# Antibody Fv variants against a bacterial DUF1667 domain-containing protein

The binder covered a mixed surface on this bacterial DUF1667 domain-containing protein: one face of a helix, neighboring strands, and loops bearing both charged and hydrophobic side chains. All structures and binding outcomes here were computed from models, not measured.

Target sequence: MSTRELTCVVCPGGCTIVVDVDNDETPVVTRIQGNNCPRGEAWARQEVENPMRTIASSVPVRGGDFPLVSVRTRRPIPLTKIREVMEEIRTLSLEAPVEIGSVVLASPAGCDTEVVATRRVKAAAPCAGA

Starting Fv: VH: QVQLQESGPGLVKPSETLSLTCTVSGFDILFSVLHWVRQAPGKGLEWLGVIISAGIAYYNTPFTSRLTISVDTSKNQFSLKLSSVTAADTAVYYCARSDDDAFDHWGQGTLVTVSS VL: EIVLTQSPDFQSVTPKEKVTITCRASQSVDSFLHWYQQKPDQSPKLLIKHATELQSGIPSRFSGSGSGTDFTLTINSLEAEDAATYYCQQTDSYPITFGQGTKLEIK

The two are predicted to dock like this:
């Protein structure tokens, strides 16, 4: 049984929330104190029991007017899945053109989300040294 | 805390190879987009190239035949080698990380002088 | 390659005044234009990303505007610590390029 202190990100005042858990390895929240609203309580439980993150990265693009395209997860993924998702992203190589919002991975690491392009990359004109 | 730091010899002879290392901390080099930029004394900024995913590098056109950018993930370092240097290669060399295209973190820079 | 032309090259300004620096791209870069501040003997520091987005930790007196080919960095109520050289940068197209720089001095 342990206690954790969080700063709530959903409250305008940044409430200090104290959370008691039954163990550190697979925490289950037993008590939440210090939240000023129900959303703060829900957020703190989620953050302790199953922290979620949106991640972003870049992927090489062949034949484009820019050699990279930025990508991100459309929805948050479990913190425990980040390295596995990043490893899948790092194996990608795309062909220009790439449109904003295009799906580059469906269900990375089995997560309920996509990885999508967050910028456009146009096809390059043929160059003399090609 | 994200940090980048350039290191290497400050003096290189003409026709030899300029070799620099950028040591990084506070982020995973494997998943980073890393650049080299230089600035000749009293001049502006010149982008040299980028390396991504610990293996794929792209170089500015004038440097394609002389420049190699590489990474050593076991040491959290990425490197620049510029061959056949001349006095025109005298500059402060910066390493930088980009996030969403903007260069949000830079090293302090290291001056390399090519002495004839 | 895309050439970025800044105006002016140099400006001496009085504290508390509004300063405007322009950057013109030789072709459209959409919103992939960023602004940096470089003080003497220091590395560049990101101020504005994507033409208008203020970087975390940068004072609100800095702002950016524009899209396409014409961009502006504005400093409202200049402070002494703002004496520096300012660079625009485009990341729309390879190769990545910078403007020639604008040096601000405080009177």
């Amino acid at each position: 049984m342990s206690t954790r202190e969080l700063t709530c990100v959903v409250c305008p005042g940044g409430c200090t929330i104290v959370v008691d858990v039954d163990n550190d390895e697979t925490p289950v929240v037993t008590r939440i104190q210090g939240n000023n609203c129900p959303r703060g309580e829900a957020w703190a439980r989620q953050e302790v029991e199953n922290p979620m993150r949106t991640i972003a990265s870049s992927v090489p693009v062949r034949g484009g007017d820019f050699p990279l395209v930025s990508v991100r997860t459309r929805r948050p993924i479990p913190l425990t899945k980040i390295r596995e998702v990043m490893e899948e992203i790092r194996t990608l190589s795309l062909e220009a053109p790439v449109e904003i919002g295009s799906v580059v991975l469906a269900s990375p690491a089995g997560c309920d989300t996509e990885v999508v392009a967050t910028r456009r990359v146009k096809a390059a004109a043929p160059c003399a040294g090609a | 805390q994200v940090q980048l730091q350039e290191s290497g010899p400050g003096l290189v002879k003409p026709s030899e190879t300029l070799s620099l290392t950028c040591t990084v901390s506070g982020f995973d080099i494997l998943f980073s987009v890393l650049h080299w930029v230089r600035q000749a004394p009293g001049k502006g900024l010149e982008w040299l190239g980028v390396i991504i995913s610990a293996g794929i590098a792209y170089y500015n056109t004038p440097f394609t035949s002389r420049l190699t950018i590489s990474v050593d993930t076991s040491k959290n370092q990425f490197s620049l080698k510029l061959s056949s240097v001349t006095a025109a290669d005298t500059a402060v060399y910066y390493c930088a990380r980009s996030d969403d295209d903007a260069f949000d973190h830079w090293g302090q820079g290291t001056l390399v002088t090519v002495s004839s | 390659e895309i050439v970025l032309t800044q105006s002016p090259d140099f400006q001496s300004v009085t504290p508390k005044e509004k300063v405007t620096i322009t950057c013109r791209a030789s072709q459209s870069v959409d919103s992939f234009l960023h602004w940096y501040q470089q003080k003497p003997d220091q590395s560049p520091k990101l101020l504005i990303k994507h033409a208008t987005e203020l970087q975390s930790g940068i004072p609100s007196r800095f702002s950016g505007s524009g899209s396409g080919t014409d961009f502006t960095l504005t400093i409202n109520s200049l402070e002494a610590e703002d004496a520096a050289t300012y660079y625009c940068q485009q990341t729309d197209s390879y190769p990545i390029t910078f403007g020639q720089g604008t040096k601000l001095e405080i009177k």

Numbering runs sequentially along each chain. Binder residues are marked VH or VL, and all others belong to the target. Each mutant was compared with the parent sequence, meaning the best design up to that point.

## 1. VH L30W/V33N/A54Y

These replacements put a large aromatic and an amide into CDR-H1 and another aromatic into CDR-H2. The starting Fv had no reliable placement on the target, so its contacts were unknown. Taken together, the replacements appeared to disfavor predicted binding. The mutant could not be placed reliably either, leaving the cause open.

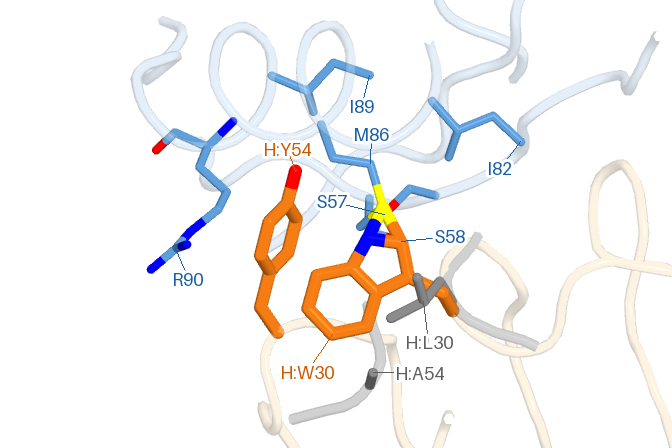
VH A54Y/L30W near target S58, M86 and R90, with the old binder laid onto the new pose (old side chains gray, new ones orange, target residues blue). Only one of the repeated predictions is pictured each time, with dashes for its possible hydrogen bonds; some don't hold up in repeat predictions, and the text doesn't count them.

## 2. VH L30I

A CDR-H1 leucine with unknown partners became its beta-branched isomer. Honestly, the mutant looked like a wash in the prediction, and it was not kept. Its placement stayed uncertain, though the similar size and hydrophobicity may explain the tie.

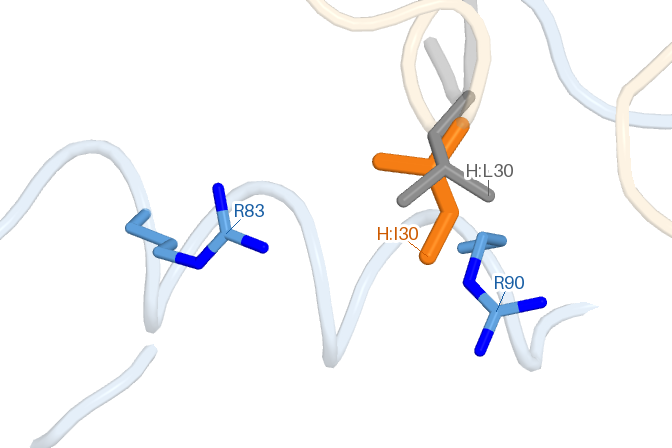
VH L30I near target R83 and R90.

## 3. VH Y58E

The binder was altered in CDR-H2, where a tyrosine with no established contacts became glutamate. Its modeled grip on the target was thereby loosened. Either the lost ring or the added charge could have been responsible, and no dependable structure distinguished them.

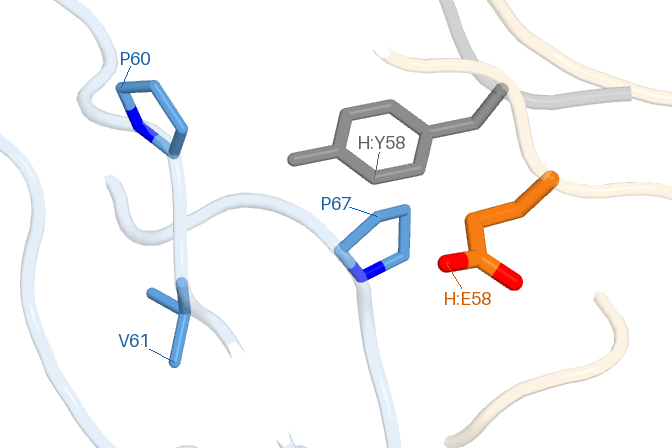
VH Y58E near target P60, V61 and P67.

## 4. VH I52W

A bulky indole replaced a CDR-H2 isoleucine whose contacts were also unresolved. Predicted affinity decreased relative to the parent sequence. Crowding was a possible cause, but the model was too uncertain to show it.

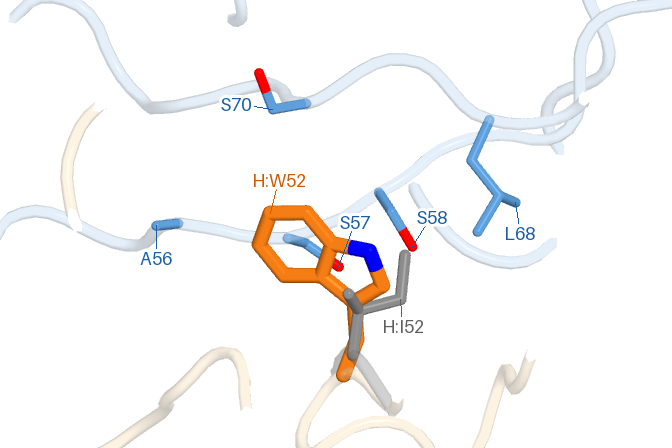
VH I52W near target S58, L68 and S70, with the old binder laid onto the new pose.

## 5. VH L30D/Y58M and VL D92V

This mutant added an acid to CDR-H1, removed a ring from CDR-H2 and removed an acid from CDR-L3, all at sites without known partners. Computationally, it bound unfavorably compared with the parent sequence. No trustworthy contacts emerged to explain why.

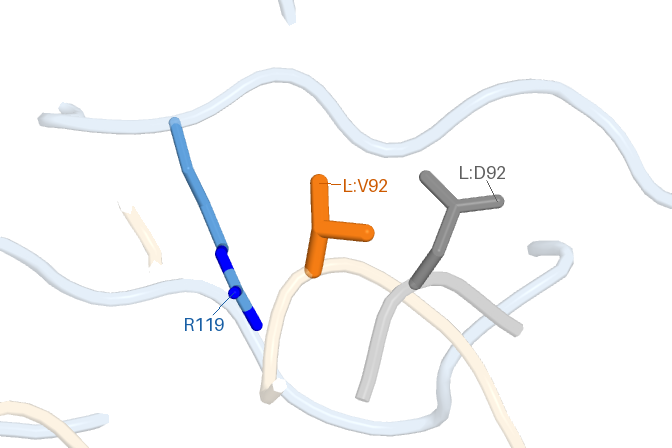
VL D92V near target R119.

## 6. VL S93M

A small CDR-L3 serine, its surroundings undefined, became a longer, nonpolar methionine. Taken on its own, the replacement appeared to disfavor predicted binding. The geometry again gave no explanation, and the starting Fv remained the parent sequence.

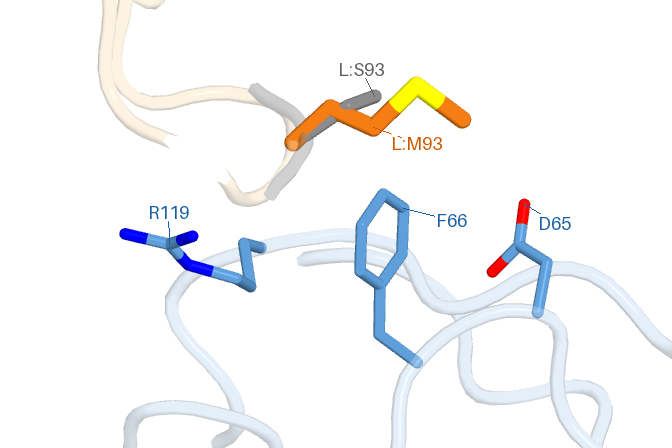
VL S93M near target D65, F66 and R119, with the old binder laid onto the new pose.

## 7. VH S53Q

Glutamine replaced a CDR-H2 serine with no assigned contacts. The mutant looked like an improvement in the prediction and became the parent sequence. The complex could now be modeled with confidence, with VH Q53 resting against R90 on the target helix. The longer amide side chain probably reached surface that serine could not.

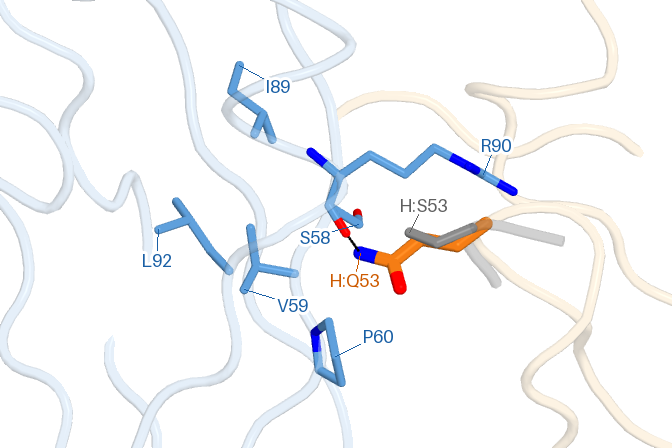
VH S53Q near target S58, P60, I89 and R90.

## 8. VH V33P and VL D30P/F32R

The binder was altered in both CDR1 loops. VH V33 had grazed S58, VL D30 had formed a salt bridge with R120, and VL F32 had leaned on R119. The predicted grip was loosened, and the complex lost its well-defined arrangement. The prolines may have distorted the loops, while losing an acid and adding an arginine probably suited this basic patch poorly.

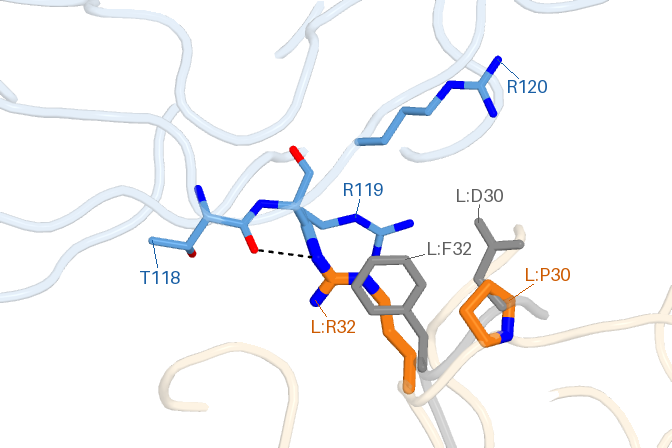
VL F32R/D30P near target T118, R119 and R120.

## 9. VL F32Y

This replacement added a hydroxyl to the CDR-L1 ring lying against R119. Predicted affinity increased relative to the parent sequence, and the replacement was carried forward.

The tyrosine kept the R119 contact and hydrogen-bonded to the backbone of R120. Elsewhere, VH D28 gained a salt bridge with R83, and VL T91 settled against F66. The hydroxyl likely supplied a polar anchor without sacrificing aromatic packing.

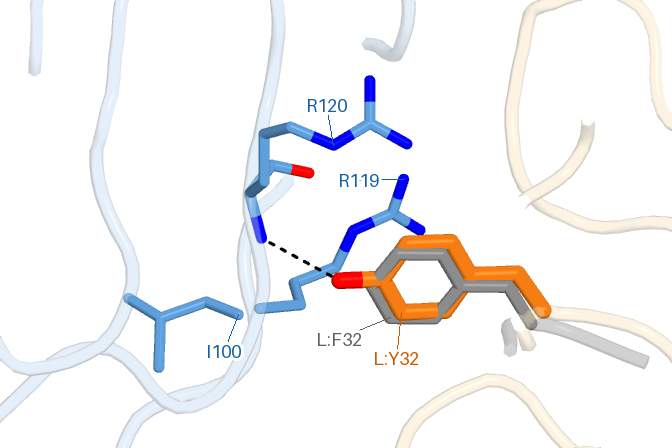
VL F32Y near target I100, R119 and R120.

## 10. VH F31R and VL D30Y/S93Y

VH F31 in CDR-H1 had covered helix residues M86, E87 and R90, while VL D30 had paired with R120 and VL S93 had touched D65. Computationally, the mutant bound far less favorably than the parent sequence. It had no credible placement. Losing both the ring on the helix and the salt bridge was a plausible cause, though the three replacements were not separated.

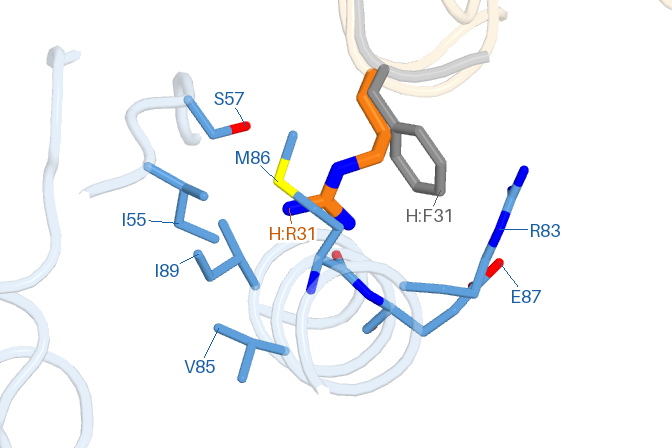
VH F31R near target R83, M86 and E87, with the mutant laid onto the earlier design's pose.

## 11. VL D30K

Lysine reversed the charge of the CDR-L1 aspartate paired with R120. Taken on its own, the replacement appeared to strongly disfavor predicted binding. No reliable complex remained, probably because attraction to R120 had turned into repulsion. The setbacks of mutants 8 and 10, which also removed this acid, fit a preference for negative charge here.

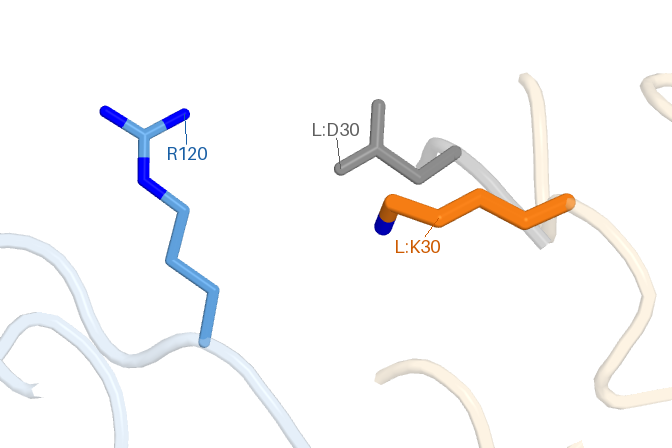
VL D30K near target R120.

## 12. VH Q53S and VL Y94M/I96L

VH Q53 had lain against R90 and hydrogen-bonded to it through its own backbone. In CDR-L3, VL Y94 had shared a backbone hydrogen bond with D65 and touched F66 and P67, while VL I96 met F66. Honestly, the mutant looked like a step backward in the prediction.

The VL replacements kept their nonpolar contacts, but the D65 bond disappeared and VH S53 only brushed R90. Salt bridges from VH D28 to R83 and VL D92 to K122 were lost, as was the contact of VL T91 with F66. A new hydrogen bond from VH D100 to T118 apparently did not compensate.

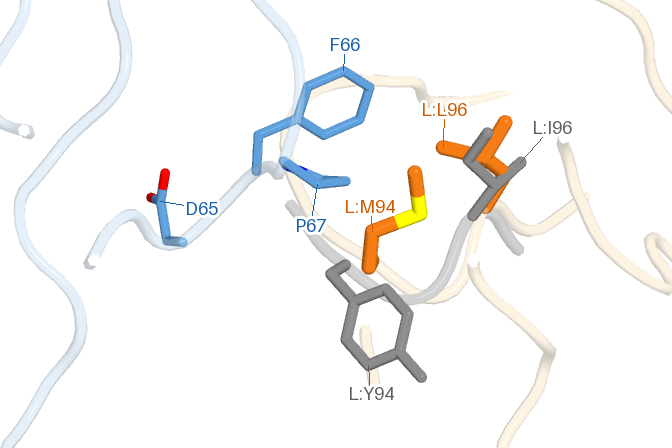
VL Y94M/I96L near target D65, F66 and P67.

## 13. VH F31Y

The binder was altered by adding a hydroxyl to the ring covering M86, E87 and R90. Its predicted grip stayed about as it was, so phenylalanine was retained. Tyrosine preserved the packing and hydrogen-bonded to R83 and E87, while VH D101 gained contact with F66. The new bonds may only have repaid the cost of displacing water from those polar groups.

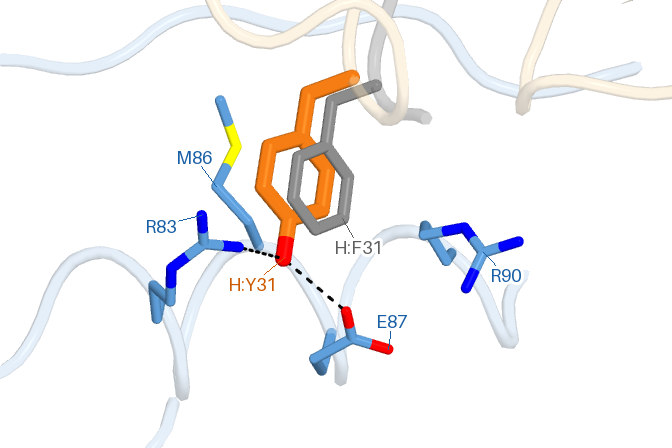
VH F31Y near target R83, M86, E87 and R90.

## 14. VH F31E

The same helix-facing ring was replaced by glutamate. Predicted affinity decreased relative to the parent sequence. Only the M86 contact survived. Despite the nearby arginines, this site seemed to prefer a broad aromatic face, and E87 may have repelled the acid.

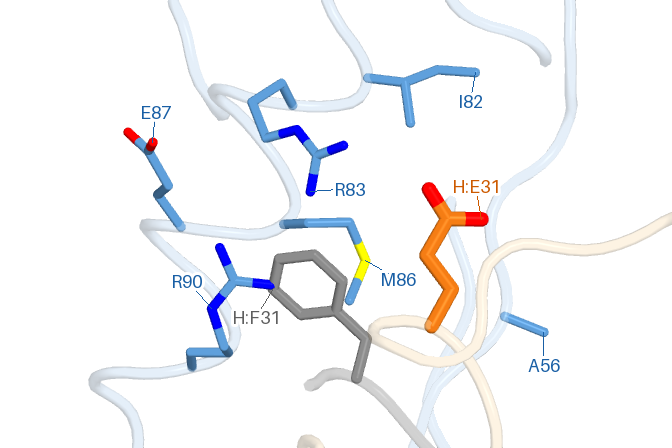
VH F31E near target R83, M86, E87 and R90.

## 15. VH D101Q

A neutral amide replaced the CDR-H3 aspartate that had pressed against R119 in a salt bridge. Computationally, this mutant bound much less favorably than the parent sequence. Its position on the target became uncertain, suggesting that the charge pair was an important anchor, although glutamine's extra length could also have mattered.

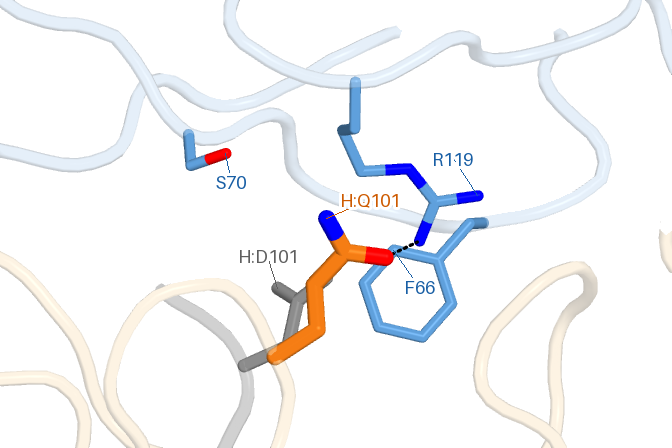
VH D101Q near target F66, S70 and R119.

## 16. VH Q53N and VL D92F/Y94A

VH Q53 had engaged R90, and VL Y94 had contacted D65, F66 and P67. VL D92 had formed salt bridges with R120 and K122 and bonded to R119 through its backbone, but sat close to the like-charged D65. Taken together, the replacements appeared to strongly favor predicted binding, and all were kept.

VH N53 retained the R90 contacts and added a hydrogen bond to the backbone of S58. VL F92 kept the R119 bond and lay against K122, giving up both salt bridges. VL A94 preserved the D65 backbone bond and the F66 contact but no longer reached P67, and VL Y32 lost its bond to R120. A better-placed amide, relief of repulsion from D65 and new aromatic packing could each have contributed, but none was tested alone.

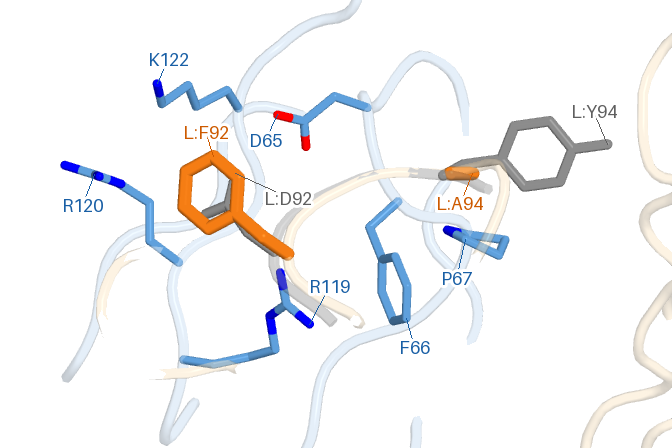
VL D92F/Y94A near target D65, F66, P67, R119, R120 and K122.

## The resulting design and the target's preferences

Mutant 16 was the best overall, with a confidently modeled interface and far better predicted binding than the start. Its net replacements were VH S53N and VL F32Y/D92F/Y94A.

Final Fv: VH: QVQLQESGPGLVKPSETLSLTCTVSGFDILFSVLHWVRQAPGKGLEWLGVIINAGIAYYNTPFTSRLTISVDTSKNQFSLKLSSVTAADTAVYYCARSDDDAFDHWGQGTLVTVSS VL: EIVLTQSPDFQSVTPKEKVTITCRASQSVDSYLHWYQQKPDQSPKLLIKHATELQSGIPSRFSGSGSGTDFTLTINSLEAEDAATYYCQQTFSAPITFGQGTKLEIK

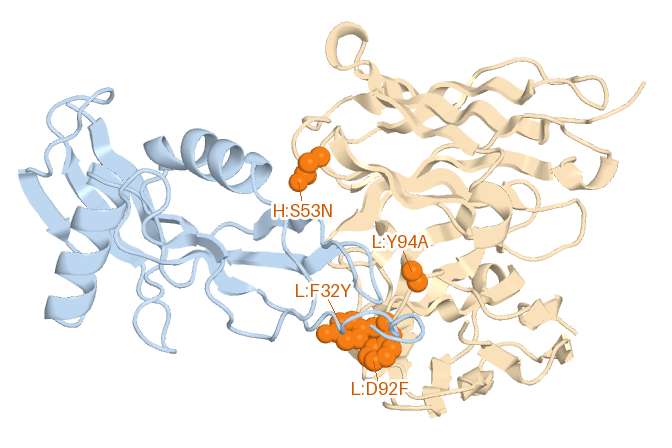
The final complex, with the target pale blue, the binder pale orange and side chains that differ from the start as orange spheres.

On the target helix, the predictions favored an aromatic ring at VH 31 and an amide at VH 53 beside R90, with VH D28 pairing with R83. Around R119, they favored an acid at VH 101 and tyrosine at VL 32. Phenylalanine at VL 92 and alanine at VL 94 were supported only in combination with VH N53. The nonpolar patch of P60, F66, P67 and L68 was covered by hydrophobic side chains, including VH I52, VH Y58 and VL I96.

The predictions argued most strongly against lysine at VL 30 and a neutral amide at VH 101. They also disfavored charge at VH 31, tryptophan at VH 52, glutamate at VH 58 and methionine at VL 93, although the last three were judged without reliable structures.